The target was the Activator of Hsp90 ATPase homologue 1/2-like C-terminal domain-containing protein from Balneolaceae.

Target sequence: MSRQIKQTYRIQRSTEDVFDALLTPSQICTWWFAQTAIVIPEKNGLYAITWGEDIDNPDYISIATISELIRPERLVLSDFQYHSKEGDLPFDTDLQLEFSLSKENGGTVITVLQTGFPEDESADGFYNSCVQGWTETMTSFLSVLKEKKL

Starting minibinder sequence: MTAKEREERAKEAVKEAEELVKTTKNELAKRLFEYLKEEFKDYLENKGEEGDEEYIKVLLSFLNALLIFLRGQ

In silico complex, binder last:
């Protein structure tokens, strides 16, 4: 059995606007603190992000496959390949990331579900860092969407 | 760094990555490389227009990140 992270947030924006933010590279770079992003917005498309301070020398890359895309309510990223200049994780992972959106009172409820975290104690630091990381990232997401011009 | 300098570095990155992908078993990295290679080819065939600087920055960023990934395989 694996561990998961599940967080739910409410945003006073349409589901279409919220969903577009998940797929638009310039917005991803803002709310996810990324340098660059490549998104091919279709099932089996690439979803790739780089991070770091020097655009010519990224510190981190994440590459995933869009395994499900149902506009405007569901985005699933699978088959994550992650590399940082600090090295590989000391354990195997099979991470999956799901974004689920539904309408509520003129706004959107968004749930982030990330699964596939090992239960072994050697992965506790990674798991706890990702929990905090999602809290920080979704705080940014809410702030960016709140400030977004329509 | 200038757009021309990034173009030359991208050419070098593509050459190295092309050799590395011959032996990698990471299919997703291969897919990203093939995408970046085609995008770079199209860029070189159509460049000379205003606004190309930002495109080559993103392309080279991903090529460099991919090289680091592939070298660590």
């Amino acid at each position: 059995m694996s561990r998961q992270i599940k967080q739910t947030y409410r945003i006073q924006r349409s589901t279409e606007d919220v969903f577009d933010a998940l797929l638009t590279p310039s917005q991803i770079c803002t709310w996810w603190f990324a340098q660059t992003a490549i998104v091919i917005p279709e099932k089996n498309g690439l979803y790739a992000i780089t991070w770091g301070e020097d655009i010519d020398n990224p510190d981190y890359i994440s590459i995933a496959t869009i395994s499900e895309l149902i506009r405007p309510e569901r985005l699933v990223l699978s088959d994550f390949q992650y590399h940082s200049k600090e090295g590989d994780l000391p354990f195997d992972t099979d991470l999956q990331l799901e974004f689920s959106l539904s309408k509520e009172n003129g706004g959107t409820v968004i749930t982030v579900l990330q699964t596939g975290f090992p239960e072994d104690e050697s992965a506790d630091g990674f798991y706890n860092s990702c929990v905090q990381g999602w809290t920080e990232t979704m705080t940014s997401f809410l702030s960016v969407l709140k400030e977004k011009k329509l | 760094m200038t757009a021309k300098e990034r173009e030359e570095r991208a050419k070098e990155a593509v050459k190295e990555a092309e050799e590395l992908v011959k032996t990698t078993k990471n299919e997703l990295a291969k897919r990203l490389f093939e995408y970046l290679k085609e995008e770079f080819k199209d860029y070189l065939e159509n460049k000379g227009e205003e606004g190309d600087e930002e495109y080559i920055k993103v392309l080279l960023s991903f090529l460099n990140a991919l090289l680091i990934f592939l070298r660590g395989q």

All structures and binding outcomes described here were computed rather than measured.

## Trial 1: R31E

R31E replaced an arginine in the binder's second helix that hydrogen-bonded to the backbone of target Asn44 and lay against target Leu46. The variant ranked lower than the starting design, which remained the baseline. Glutamate kept the Leu46 contact but lost the hydrogen bond, probably because a carboxylate cannot donate one to a backbone carbonyl as arginine can.

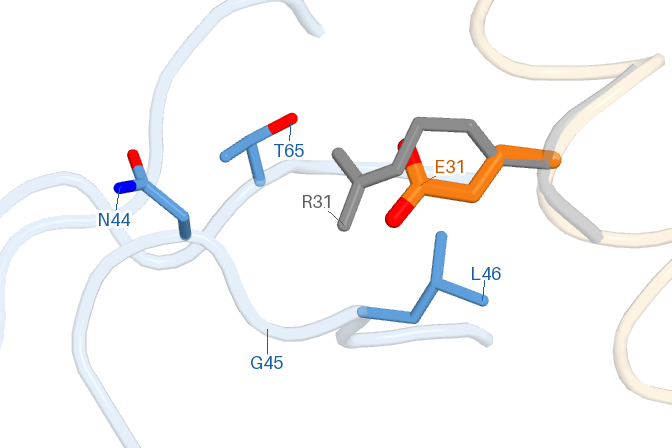
R31E beside target Asn44, Gly45, Leu46 and Thr65, with the old side chain gray, the new one orange and target residues blue. Throughout, dashed lines are the polar contacts of just the one model drawn; some don't hold up in repeat predictions, and the text doesn't count them.

## Trial 2: L66F

Binder Leu66, in the third helix, only grazed target Ile61 and Ile63. With L66F, predicted affinity was essentially unchanged, and the substitution was not kept. The ring settled against Ile63, while contacts elsewhere were both gained and lost, perhaps canceling any benefit.

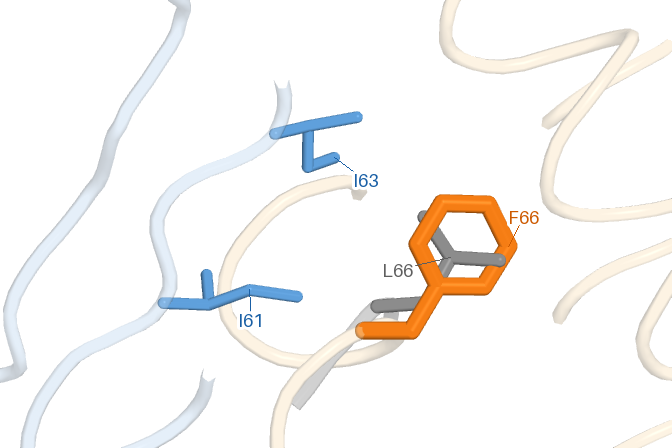
L66F with target Ile61 and Ile63.

## Trial 3: A65R

A65R lengthened a third-helix residue that touched target Pro58 and Ile61. It was predicted to boost binding, and the variant became the baseline. Arginine retained those contacts, extended along target Asp59, Tyr60 and Ser84, and hydrogen-bonded to the Ser84 backbone. Its long, flexible stem and polar tip likely let it cover surface and reach a partner that alanine could not.

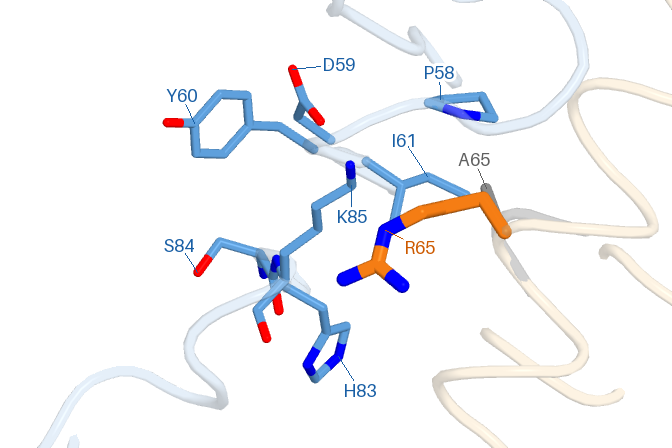
A65R among target Pro58 to Ile61 and His83 to Lys85.

## Trial 4: Y35M

Tyr35, in the binder's second helix, rested on target Ile38, Ile40 and Leu46. Y35M was expected to reduce affinity sharply and was discarded. No reliable binding pose emerged, so methionine's contacts were unknown. A broad, rigid ring may cover this hydrophobic strand surface better than a thin, flexible chain.

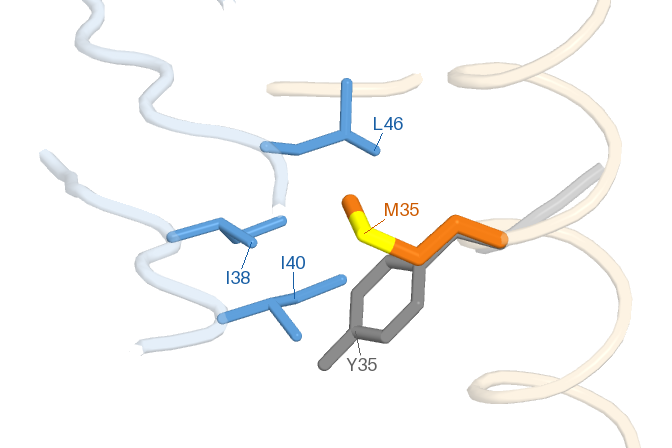
Y35M, overlaid on the baseline pose, with target Ile38, Ile40 and Leu46.

## Trial 5: S61I

S61I altered a third-helix serine that hydrogen-bonded to target Thr50 and the backbone of target Ile55, while also nestling against Ile55. The variant ranked far lower, leaving the baseline in place. Its position on the target could not be modelled with confidence. Isoleucine has no hydroxyl for those bonds, and its branched bulk probably crowded a site suited to a small polar group.

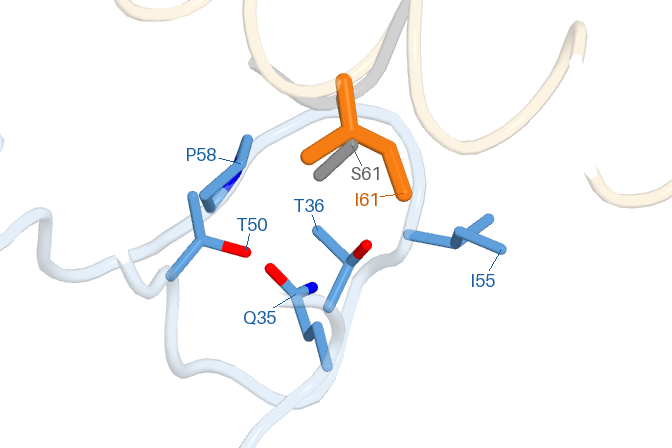
S61I near target Thr50, Ile55 and Pro58.

## Trial 6: N26L

Asn26, in the loop before the binder's second helix, touched target Gln81 and hydrogen-bonded to it. Predicted affinity decreased steeply with N26L, which was dropped. The model gave no dependable complex. Leucine is similar in size but lacks the amide, suggesting that polarity mattered, either for the bond to Gln81 or for the loop's shape.

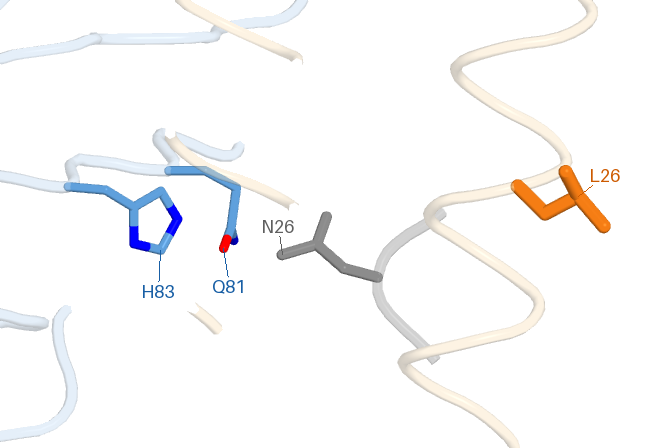
N26L, superimposed on the baseline pose, with target Gln81 and His83.

## Trial 7: L32Y

Binder Leu32, in the second helix, fitted against target Leu46, Ala48 and Ile63. L32Y was predicted to diminish binding greatly, and leucine stayed. The variant had no convincing pose. The likeliest explanation was that a longer, rigid ring with a polar hydroxyl did not fit this nonpolar spot.

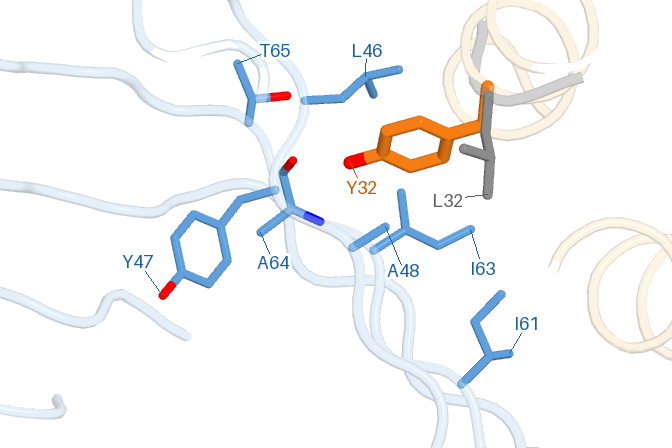
L32Y, placed on the baseline pose, near target Leu46, Ala48 and Ile63.

## Trial 8: K57Y

K57Y exchanged a lysine in the binder's third helix that leaned on target Ile55. The variant ranked about level with the baseline and was not adopted. Tyrosine only brushed Ile55, so the lysine's contact and charge appeared to contribute little.

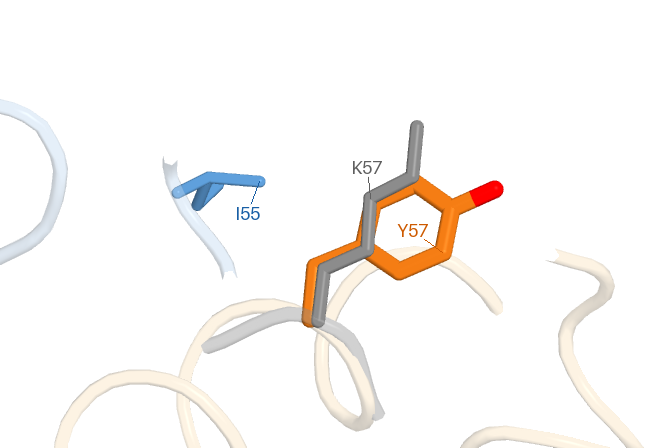
K57Y beside target Ile55.

## Trial 9: L36G

Leu36, in the binder's second helix, made only glancing contact with target Ile38. A large decrease in predicted affinity followed L36G, and the baseline stood. Glycine made no lasting target contact, and the pose shifted: binder Met1 left target Asp56, and binder Asn26 and Leu28 no longer packed against target Gln81. Leu36 may have supported the binder's own fold, which a cavity and a helix-destabilizing glycine would both weaken.

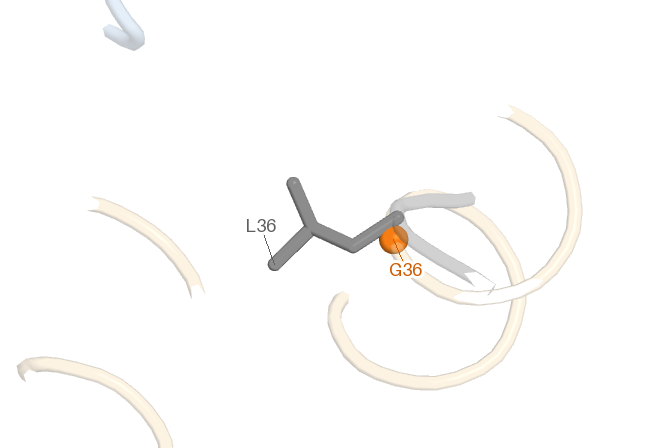
L36G, with the earlier binder overlaid on the new pose and no target residue close enough to show.

## Trial 10: L32S

L32S shrank the binder leucine that met target Leu46, Ala48 and Ile63. It was expected to reduce affinity severely and was set aside. No trustworthy pose was found. Serine probably left a gap and put a hydroxyl among nonpolar groups. Together with the tyrosine result, this pointed to a need for a medium-sized hydrophobic side chain.

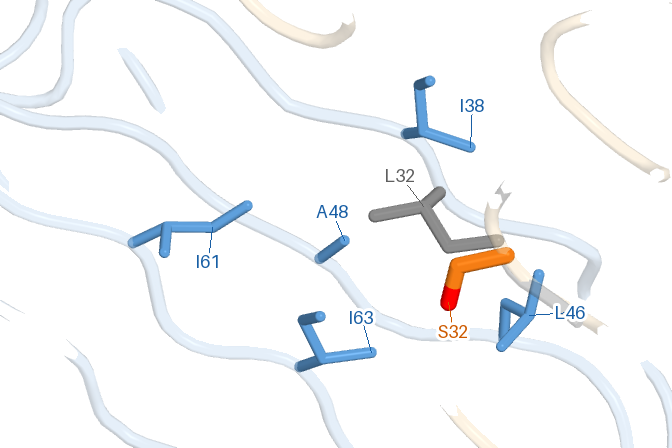
L32S, mapped onto the baseline pose, near target Leu46, Ala48 and Ile63.

## Trial 11: R65L

Binder Arg65 ran along target Pro58 to Ile61 and reached Ser84, hydrogen-bonding to its backbone. R65L ranked much lower, so arginine was retained. Leucine touched target Thr50, Pro58 and Ile61 but lost Asp59, Tyr60 and Ser84, and contacts rearranged elsewhere. The missing bond was probably only part of the cause, since the starting alanine also lacked it and had trailed arginine by less. Branched bulk near the helix may have disturbed the fit.

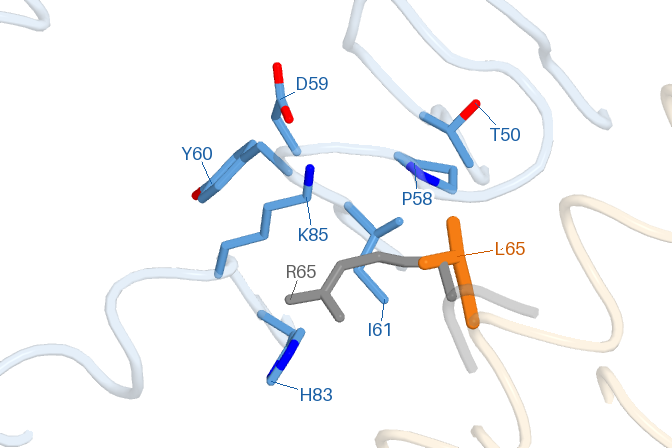
R65L near target Thr50 and Pro58 to Ile61.

## Trial 12: F69I

F69I removed a ring near the end of the binder's third helix that lay on target His83. The substitution was expected to enhance affinity and joined A65R in the baseline. Isoleucine still touched His83, and binder Val58 gained target Ile38. Meanwhile, binder Leu28 lost target Leu46 and Ala64, and binder Asn26 kept only its hydrogen bond to target Gln81. These changes did not clearly explain the gain, though a smaller side chain may have let the helix settle better.

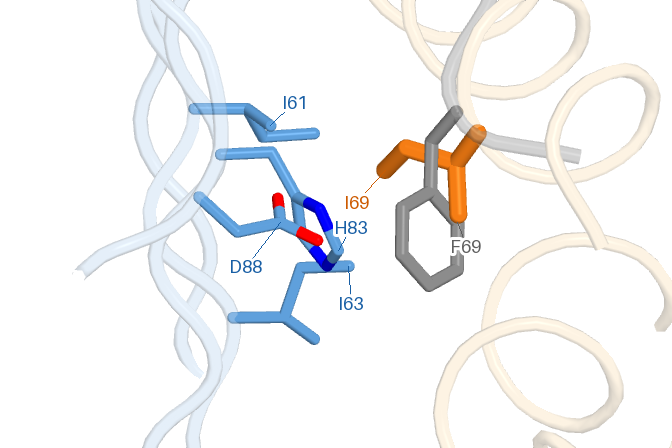
F69I with target Ile61, Ile63, His83 and Asp88.

## Trial 13: R65H

In the new baseline, binder Arg65 contacted target Pro58, Ile61 and Ser84, still bonding to the Ser84 backbone. R65H was predicted to diminish binding substantially and was not carried forward. Histidine touched target Thr50, Pro58, Tyr60 and Ile61 and bonded to the Tyr60 backbone instead. Hydrogen bonds from binder Ser61 to target Thr50 and from binder Asn64 to target Asp56 disappeared, as did binder Val58's contact with target Ile38. Like leucine, histidine fell short of Ser84 and pressed on Thr50, possibly unsettling its neighbors.

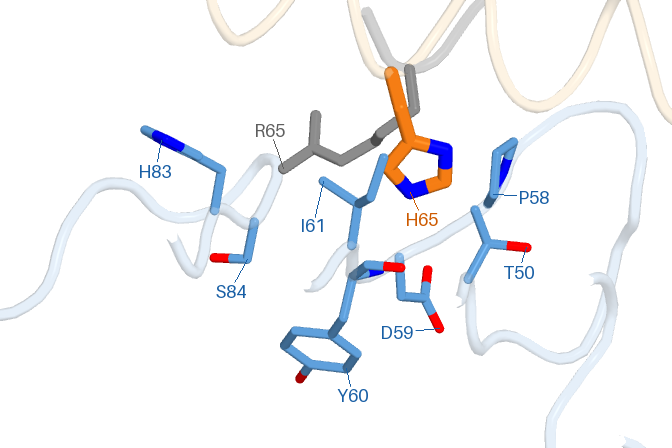
R65H near target Thr50, Pro58, Tyr60, Ile61 and Ser84.

## Trial 14: Y55E

Tyr55, in the binder's third helix, had no persistent contact with the target. Y55E left predicted affinity about the same, and the baseline did not change. Glutamate also stayed clear of the target, which likely explained why such different chemistry mattered so little.

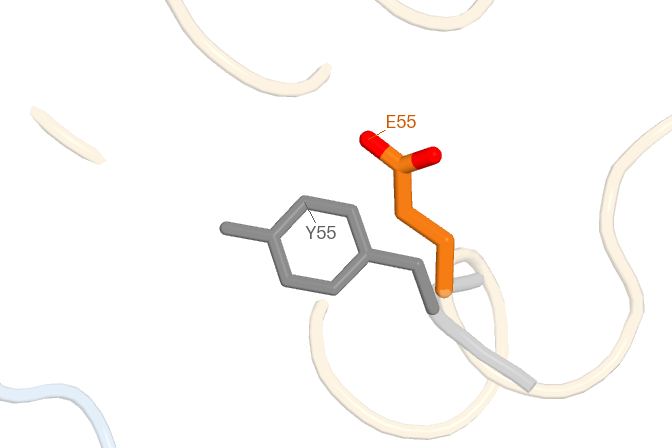
Y55E, with no target residue near enough to be drawn.

## Trial 15: L32Y

L32Y was tested again, now alongside F69I, where binder Leu32 touched target Leu46 and Ile63. It ranked far below the baseline and was dropped. Once more no credible pose was obtained, suggesting that the adjusted interface still had no room for tyrosine.

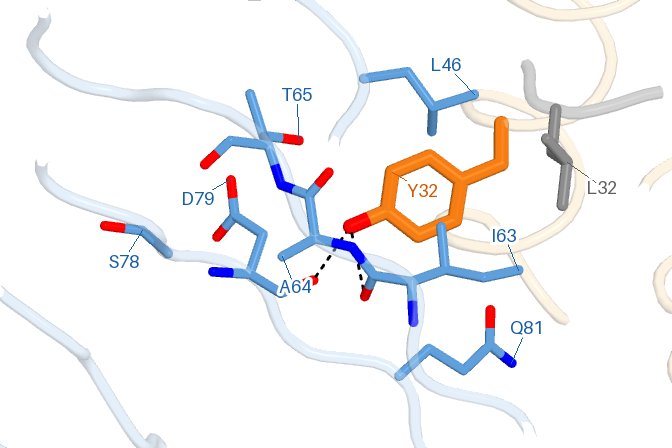
L32Y near target Leu46, Ile63 and Gln81.

## Trial 16: L28G

L28G removed a side chain early in the binder's second helix that sat against target Ile63 and Gln81. Predicted affinity decreased greatly, so leucine was kept. Glycine scarcely reached either residue, and binder Leu32 lost target Leu46, although binder Arg65 picked up target Lys85. Lost hydrophobic coverage and a more flexible helix probably both contributed.

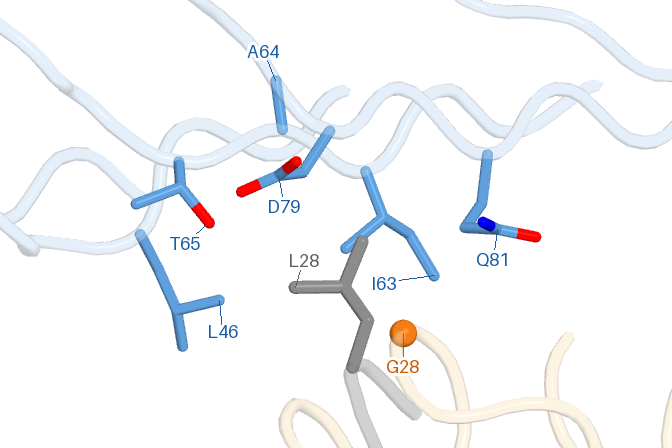
L28G near target Leu46, Ile63 and Gln81.

## Final design

The best design carried A65R/F69I. It ranked far higher than the starting design, and its interface was predicted with confidence.

Final sequence: MTAKEREERAKEAVKEAEELVKTTKNELAKRLFEYLKEEFKDYLENKGEEGDEEYIKVLLSFLNRLLIILRGQ

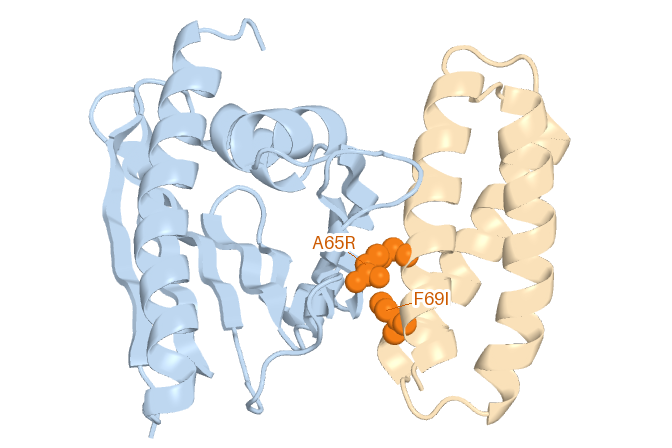
The final complex, with the target pale blue, the binder pale orange and the side chains of binder Arg65 and Ile69 as orange spheres.

## What the predictions favored

The predictions favored close hydrophobic coverage of the target's strands. On the binder, this meant leucine at 28 against target Ile63, leucine at 32 against target Leu46 and Ile63, and tyrosine at 35 across target Ile38, Ile40 and Leu46. Binder Phe62 lay broadly over target Thr36 to Ile38, Ala48 to Thr50 and Ile61, but was never varied. At binder position 69, isoleucine was preferred to phenylalanine against target His83.

Around that patch, the predictions favored polar side chains of the right reach: binder Asn26 for target Gln81, binder Arg31 for the target Asn44 backbone, and a small binder Ser61 for target Thr50 and Ile55. Binder position 65 did best with a long arginine extending to target Ser84. The salt bridge between binder Arg6 and target Asp56 was present in both the starting and final designs but went untested.

Changes to avoid on the binder were glycine at 28 or 36, tyrosine or serine at 32, methionine at 35, glutamate at 31, leucine at 26, isoleucine at 61, and leucine or histidine at 65. Binder positions 55, 57 and 66 each tolerated the substitution tried, with no predicted gain.